The starting design is a 73-residue helical minibinder, modelled against a Nudix hydrolase domain-containing protein.

Target: MQERVRAVLLTPNDTLLLIKRIRPGIDPYWVIVGGKIETTDASPEDALRREVREEIAGEAEILHLLHTIETDDERQMFYLARIEKWNFADRTGPEFSQEGRGEYLLEEIPLTGTALDAVNLLPKEFATVLREAVERGEVLTVR

Starting design: MDTRGMTPIQIRREFSRRSREQMREAARRGLSLEDANRLVMRTAQEAGAPYLQDPRLIDELIDIHEAVRAAAQ

Folding the sequences together gives this model.
Amino acid sequence: MQERVRAVLLTPNDTLLLIKRIRPGIDPYWVIVGGKIETTDASPEDALRREVREEIAGEAEILHLLHTIETDDERQMFYLARIEKWNFADRTGPEFSQEGRGEYLLEEIPLTGTALDAVNLLPKEFATVLREAVERGEVLTVR
Amino acid sequence: MDTRGMTPIQIRREFSRRSREQMREAARRGLSLEDANRLVMRTAQEAGAPYLQDPRLIDELIDIHEAVRAAAQ
Repeated sequence: MQERVRAVLLTPNDTLLLIKRIRPGIDPYWVIVGGKIETTDASPEDALRREVREEIAGEAEILHLLHTIETDDERQMFYLARIEKWNFADRTGPEFSQEGRGEYLLEEIPLTGTALDAVNLLPKEFATVLREAVERGEVLTVR
Repeated sequence: MDTRGMTPIQIRREFSRRSREQMREAARRGLSLEDANRLVMRTAQEAGAPYLQDPRLIDELIDIHEAVRAAAQ
């Protein structure tokens, strides 16, 4: 069973941080910051903080678990978290230096159902969960 | 792909299996990554199942293309 953590990052601007992927032959899609839990991580929360540091050079303040997607061989845990500042230019993951992987772009989108409808956020199961939670006012930025 | 009588989990598994096989075949035929991806992604649209798109599967398909093309060198 492989485990992954994903940080649903709320900014002070009432926006959500997503990574846009542009790859050959594939319509643009957006993903949530995160990655595999490694054996050196002390907890899922530590893995989440590490991934946010690596991908956007930011520090996540974890609020709580929003949703888990479980398949035959993988468990993805989606946490709601706050972030005050970040610097995508300072990102360090090995995937960001690999040729042929296409482009990675960091985007802030408004925390609204309309903005979520305008992006192809994957995995789609979580995109649906998040959109409904935002529409019901269940995802709030804390300032 | 015929999904009658299948559960959502079975549909996802079968879609993933077919997508990986389609990518292997496209790569063996010498299609570029762009053309191979376009072919495989069209299957999801034709099935009316964009909810089956998954970043992990996308990464796997690209890795498959690279591996098959490298083996042909």

The binder's second helix lies along a target loop: Leu33 and Glu34 rest against the target's Pro24, and Asn37 hydrogen-bonds to that proline's backbone. On the third helix, Pro55 meets the target's Val31, Leu122 and Pro123, and Ile58 its Arg23 and Tyr29. Salt bridges join binder Arg13 to target Asp72, Arg56 to Asp73 and Glu74, Asp59 to Arg23, and Asp63 to Arg101. All structures and outcomes here come from prediction, not measurement, and real binding may differ.

Each mutant is made from, and compared with, the best design so far.

## Mutant 1

Will L33F/D63E let the binder engage the target more strongly? No, predicted binding is far weaker, and the starting design stays.

Leu33 lay against the target's Pro24, and Asp63 paired with its Arg101. Both replacements are larger and might fit poorly, but the mutant cannot be placed reliably enough to tell.

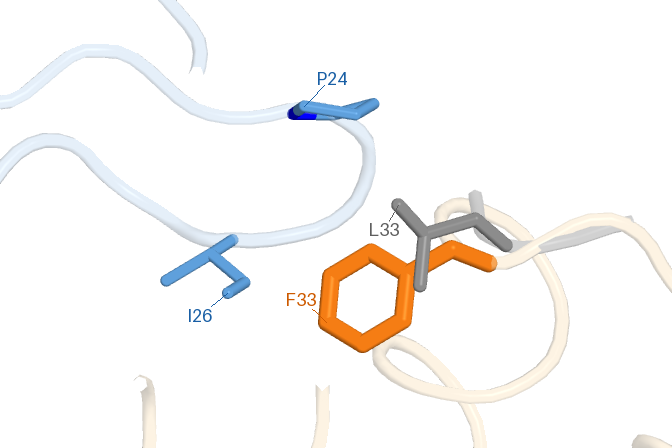
L33F overlaid on the starting pose near target Pro24 and Ile26, with the old side chain gray, the new one orange and target residues blue. The close-ups each come from a single predicted structure, whose polar contacts are dashed; the text goes by what most predictions agree on, which may be fewer bonds.

## Mutant 2

Does Q53M/R56K leave binding unchanged? No, predicted binding goes up sharply, and both changes are carried forward.

In the binder's loop, Met53 only grazes the target's Leu122, which Gln53 lay against. Lys56 keeps the salt bridge to target Asp73 but now simply rests against Glu74. These contacts do not explain the gain, and neither change can be credited alone.

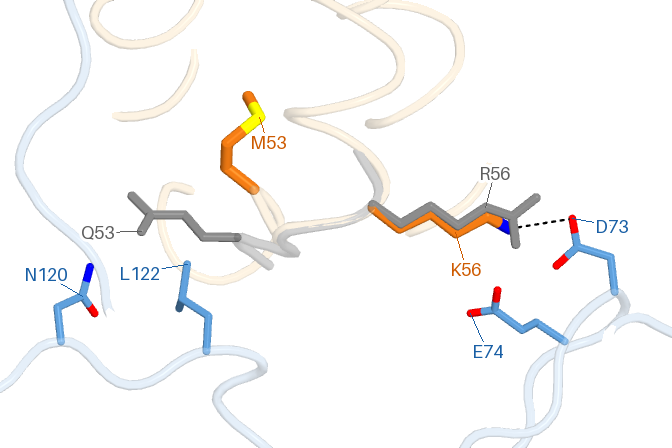
R56K and Q53M with target Asp73, Glu74, Asn120 and Leu122.

## Mutant 3

What does N37L/R38L do to affinity for the target? It lowers predicted affinity greatly, so mutant 2 remains the best design so far.

Asn37 hydrogen-bonded to the backbone of target Pro24, and Arg38 touched target Gly25. A leucine side chain cannot make that bond, a plausible cause, though no dependable pose emerges to check.

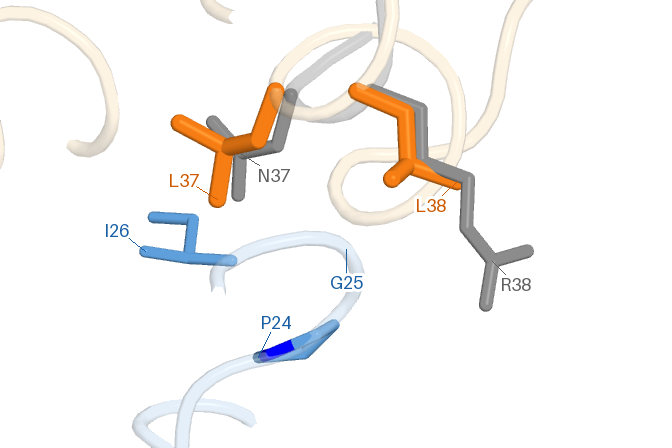
N37L and R38L overlaid on the earlier pose near target Pro24, Gly25 and Ile26.

## Mutant 4

Should we expect K56D/I62A to leave binding intact, or change it? Change it for the better, by the prediction, and this becomes the best design so far.

Reversing the charge switches partners: Lys56 paired with target Asp73, whereas Asp56 bridges to target Arg4 and Arg6. Ala62 only brushes the target's Arg23, which Ile62 leaned on. Binder Asp59 also gains a salt bridge to target Arg21, and Leu33 reaches target Gly100. The new charge pairs probably help, although the smaller residue at 62 may also let the helix settle.

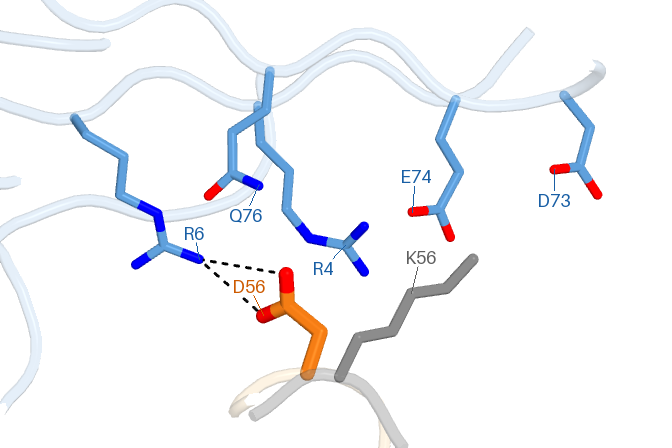
K56D with target Arg4, Arg6, Asp73, Glu74 and Gln76.

## Mutant 5

Does the binder bind better with I9K/A71E? No, predicted binding is about the same, and neither change is kept.

On the first helix, Ile9 touched target Asp72. Lys9 skims the target's Glu70 and Asp72 without forming a salt bridge, so its charge apparently adds little. Binder position 71 makes no lasting contact either way.

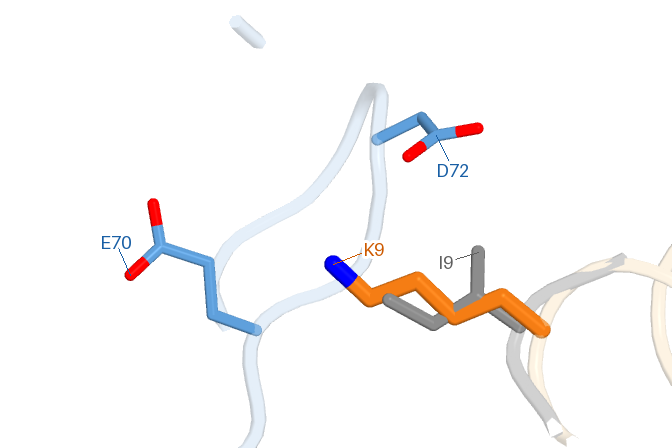
I9K with target Glu70 and Asp72.

## Mutant 6

Is binding enhanced by I9K/E66Q/A71E? No, it is essentially unaltered in the model, and mutant 4 stays.

This adds E66Q to the previous pair, removing a negative charge near target Glu99. Lys9 now lies against target Thr71 and Asp72. Since the outcome matches mutant 5, the charge at binder position 66 seems to matter little.

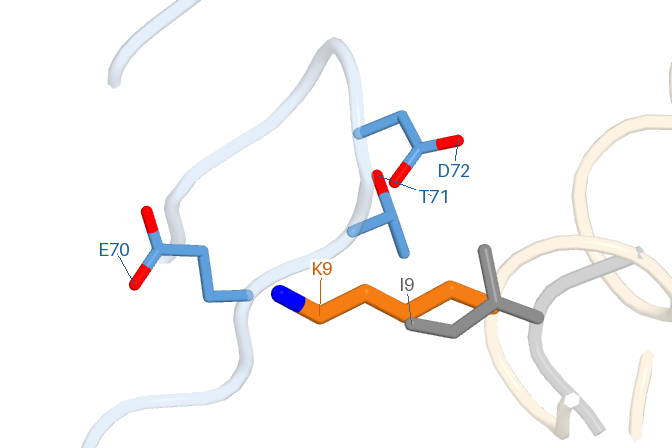
I9K with target Glu70, Thr71 and Asp72.

## Mutant 7

Will I9A/R13L let the binder engage the target more strongly? No, it is predicted to bind about as strongly, and is set aside.

Ala9 loses contact with target Asp72, and Leu13 cannot keep Arg13's salt bridge to it. Binder Arg12 picks up a bridge to target Glu125. Either that compensates, or the original contacts contribute little.

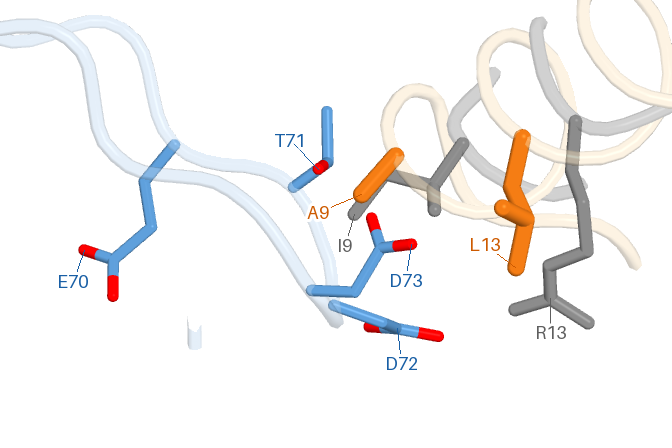
I9A and R13L with target Glu70, Thr71, Asp72 and Asp73.

## Mutant 8

Does R12Q/A49L/D54S leave binding unchanged? No, predicted binding goes up, making this the best design so far.

Arg12 touched target Thr71 and Asp54 grazed target Pro123, yet none of the new residues holds a lasting contact. Binder Asp56 even ends up near the like-charged target Glu74. The contacts leave the gain unexplained; an effect on the binder's own loop, which holds positions 49 and 54, is one possibility.

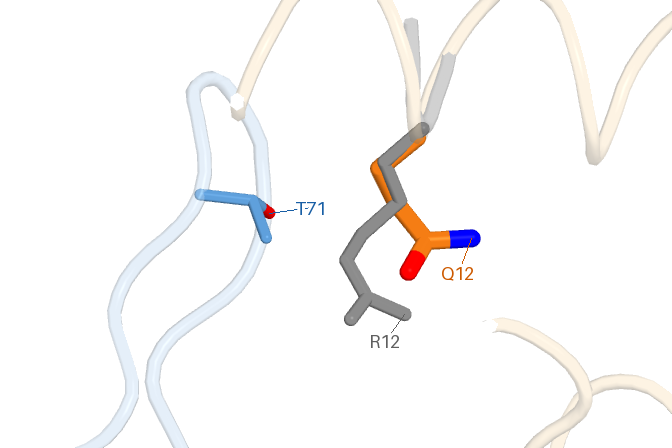
R12Q with target Thr71.

## Mutant 9

What does E34K/D59S do to affinity? Predicted affinity falls steeply, so mutant 8 stays.

Lys34 touches target Pro24 as Glu34 did. Asp59, however, bridged to the target's Arg21, Arg23 and Arg101, and neutral Ser59 keeps only a hydrogen bond to Arg23. Losing the acid in this positive cluster is the likelier cause. Binder Met41, Tyr51 and Pro55 also lose hold of target Ile26, Lys124 and Pro123, respectively.

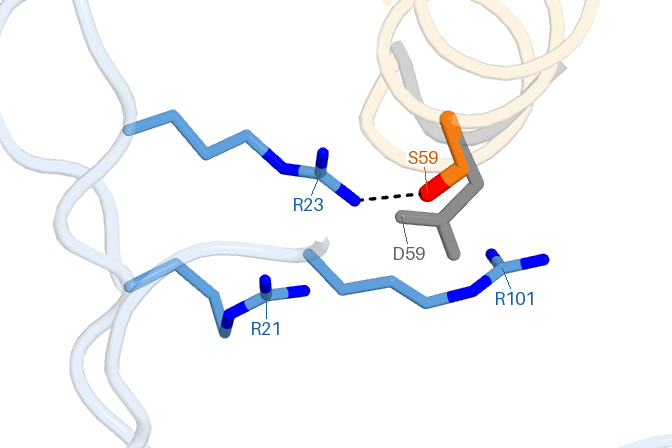
D59S with target Arg21, Arg23 and Arg101.

## Mutant 10

Should we expect D56Y/D63W to leave binding intact, or change it? Change it for the worse, the model suggests, and it is dropped.

Tyr56 lies against target Arg4 and Glu74 and hydrogen-bonds to Arg6, but lacks the charge for Asp56's salt bridges. Trp63 gives up the bridge to target Arg101 and finds no stable partner. Aromatic bulk seems a poor substitute for these acids.

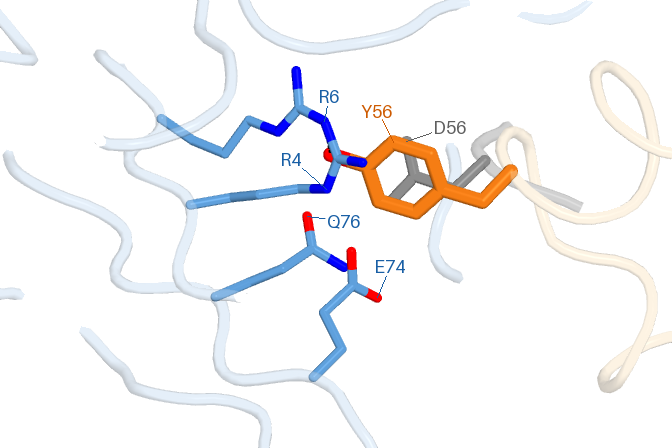
D56Y with target Arg4, Arg6, Glu74 and Gln76.

## Mutant 11

Does the binder bind better with P55G/D56Y/A62V? No, it is predicted to bind far worse, and mutant 8 stays.

Pro55 nestled among the target's Tyr29, Val31, Leu122 and Pro123. Glycine offers that patch no side chain and makes the backbone more flexible, while Tyr56 removes an acid and Val62 adds bulk near target Arg23. With the pose uncertain, their separate effects are unknown.

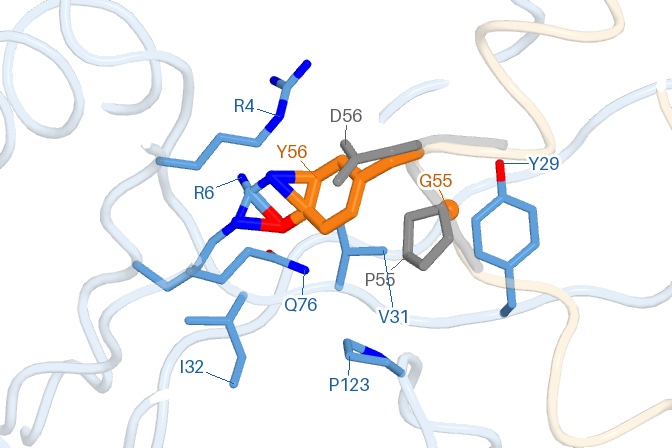
D56Y and P55G with target residues including Arg4, Arg6, Tyr29, Val31 and Pro123.

## Mutant 12

Is binding enhanced by E34F/D56Y? No, it is diminished in the prediction, and neither change is kept.

Phe34 extends Glu34's contact from target Pro24 to Gly25. Tyr56 hydrogen-bonds to target Arg4, but the bridges to Arg4 and Arg6 are gone. That loss is shared with mutant 10, which strengthens the case for aspartate here.

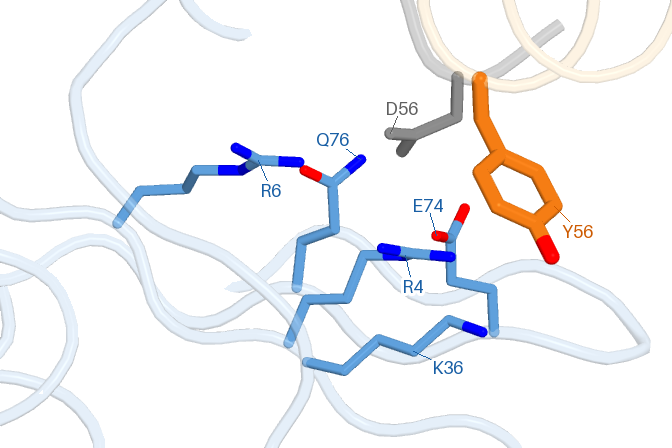
D56Y with target Arg4, Arg6, Lys36, Glu74 and Gln76.

## Mutant 13

Will E34D/N37G/M53P let the binder engage the target more strongly? No, much less strongly, as modelled, and it is discarded.

Gly37 lacks the amide that bonded to the backbone of target Pro24, and may loosen the second helix. Asp34 shortens another contact with that proline, and Pro53 constrains the binder's loop near target Leu122. No trustworthy pose results, so these reasons are tentative.

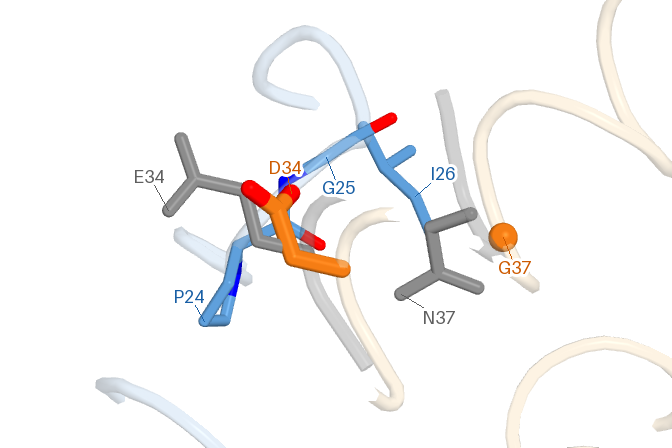
E34D and N37G with target Pro24, Gly25 and Ile26.

## Mutant 14

Does I58V/A62N leave binding unchanged? No, predicted binding goes down, and mutant 8 stays.

Valine is one carbon smaller than isoleucine, and Val58 keeps contact with target Arg23 but no longer reaches Tyr29. Asn62 presses closer to the same arginine than Ala62 did. The lost hydrophobic contact may be the cost, though Asn62 could contribute.

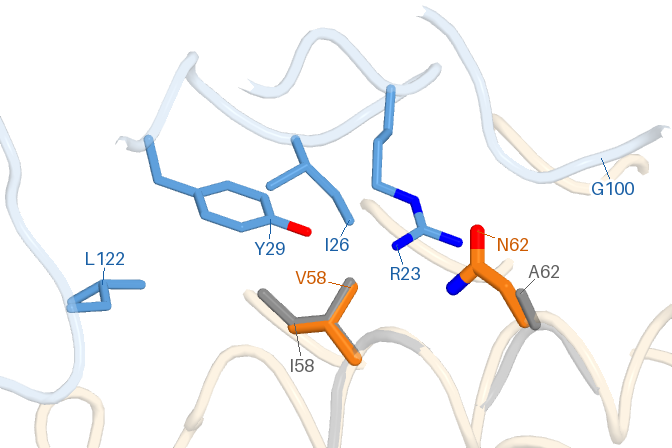
I58V and A62N with target Arg23, Ile26, Tyr29, Gly100 and Leu122.

## Mutant 15

What does R13K/L33V/D56M do to affinity? It lowers predicted affinity, and the mutant is not kept.

Lys13 preserves the bridge to target Asp72, and Val33 still touches target Pro24 and Gly100. Met56 lies along target Arg4 and Glu74 without pairing charges, and binder Asp59 loses target Arg101. Again, a neutral residue at 56 accompanies a decline.

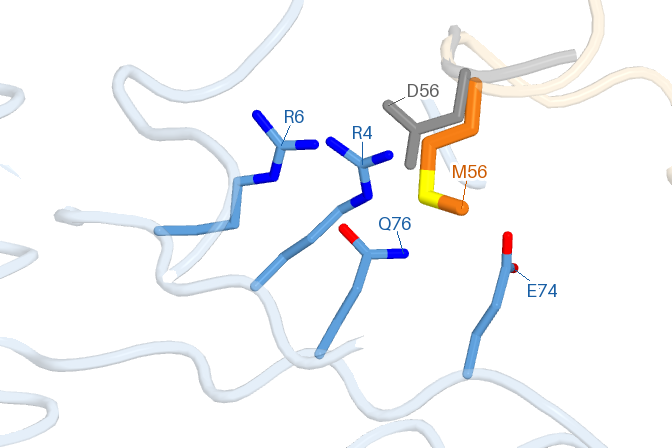
D56M with target Arg4, Arg6, Glu74 and Gln76.

## Mutant 16

Should we expect R13H/E34D/N37Q to leave binding intact, or change it? Change it, and much for the worse in the model, so mutant 8 stays.

His13 touches target Asp72 without a salt bridge, and Asp34 still meets target Pro24. Gln37 keeps the backbone hydrogen bond but loses Asn37's fit against target Gly25 and Ile26, while binder Leu33 comes away from Pro24 and Gly100. The bond alone seems insufficient; asparagine's shorter reach may matter too.

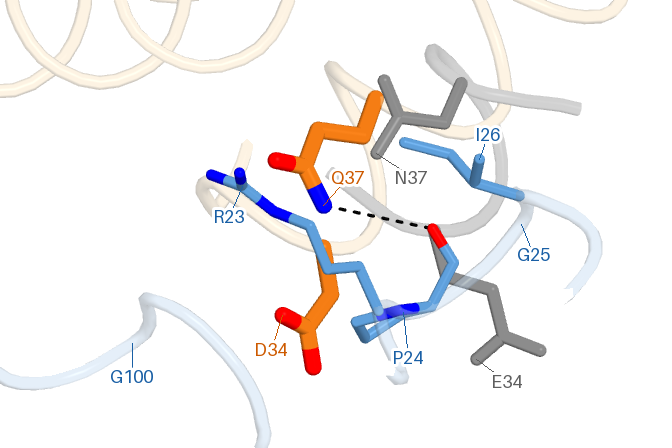
N37Q and E34D with target Arg23, Pro24, Gly25, Ile26 and Gly100.

## Mutant 17

Does the binder bind better with I58A/A72L? No, predicted binding is far worse, and it is set aside.

Binder position 72 has no lasting target contact before or after. Ala58 forms a backbone hydrogen bond with target Arg23 but loses Tyr29, and neighbouring binder contacts loosen. Alongside mutant 14, this suggests that the more position 58 shrinks, the more it costs.

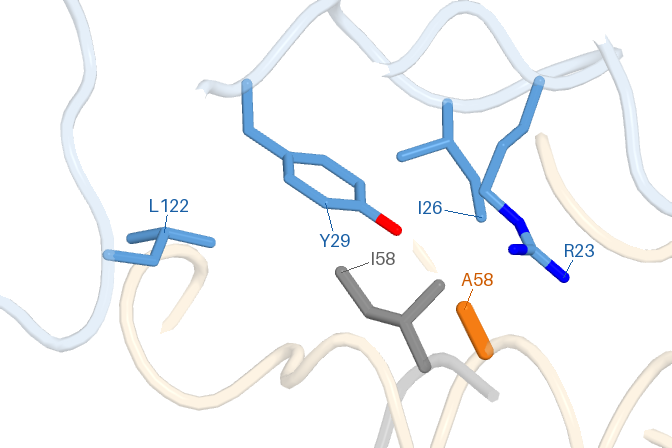
I58A with target Arg23, Ile26, Tyr29 and Leu122.

## Mutant 18

Is binding enhanced by E34Y/P55W? No, predicted binding is greatly diminished, and mutant 8 stays.

Tyr34 covers target Pro24 and Gly25. Trp55 keeps target Tyr29 and Val31 and reaches Arg6, but abandons Leu122 and Pro123. Binder Leu33 and Met41 also lose contacts, suggesting that the large rings shift the binder out of place.

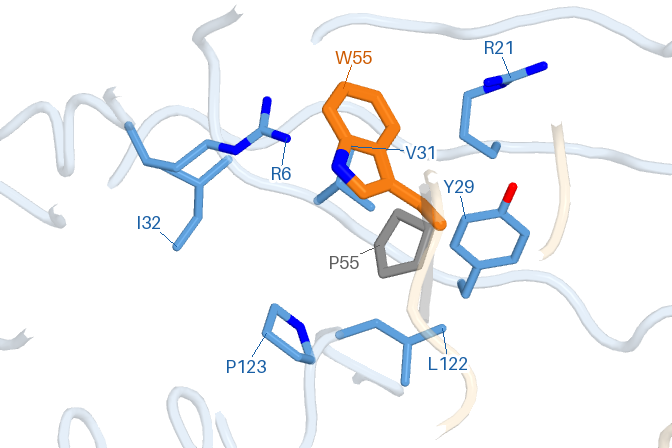
P55W with target residues including Arg6, Tyr29, Val31, Leu122 and Pro123.

## Mutant 19

Will E34I/A62K let the binder engage the target more strongly? No, the model has it binding far less strongly, and it is dropped.

Ile34 retains the contact with target Pro24. Where Ala62 only skimmed the surface, Lys62 lies against target Gly100 and Arg101, placing a positive charge beside that arginine. Repulsion and crowding are plausible causes.

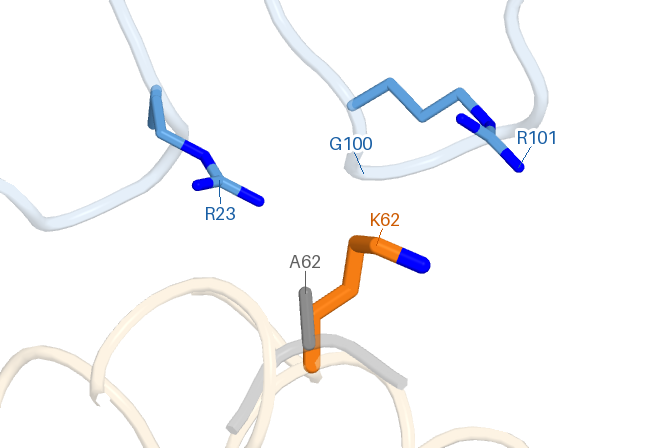
A62K with target Arg23, Gly100 and Arg101.

## What this target wants

The best design overall is mutant 8, with a confidently modelled interface and far better predicted binding than the start. It carries R12Q/A49L/Q53M/D54S/R56D/I62A.

Final design: MDTRGMTPIQIQREFSRRSREQMREAARRGLSLEDANRLVMRTAQEAGLPYLMSPDLIDELADIHEAVRAAAQ

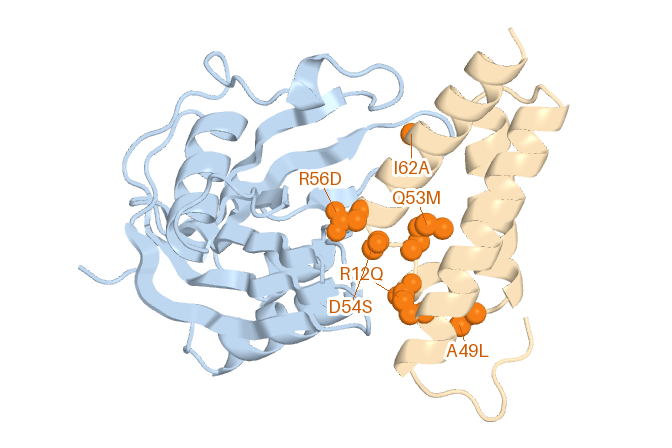
The final complex, with the target pale blue, the binder pale orange and side chains that differ from the start as orange spheres.

Changes always came in groups, so advice on single positions is inferred. The predictions favor acids on the binder's third helix facing the target's arginines: Asp56 for Arg4 and Arg6, Asp59 for Arg21, Arg23 and Arg101, and Asp63 for Arg101. Beside them, they favor compact Pro55 in the patch of target Tyr29, Val31, Leu122 and Pro123, full-sized Ile58 against target Tyr29, and a small residue at 62.

On the second helix, they favor Asn37, which both hydrogen-bonds to and fits the target's Pro24 to Ile26 loop, supported by Leu33, Glu34 and Met41. Binder positions 9, 13, 66 and 71 appear more tolerant.

The predictions disfavor replacing the key aspartates with neutral residues, shrinking Ile58, exchanging Asn37, putting glycine or tryptophan at 55, and bringing a positive charge near target Arg101.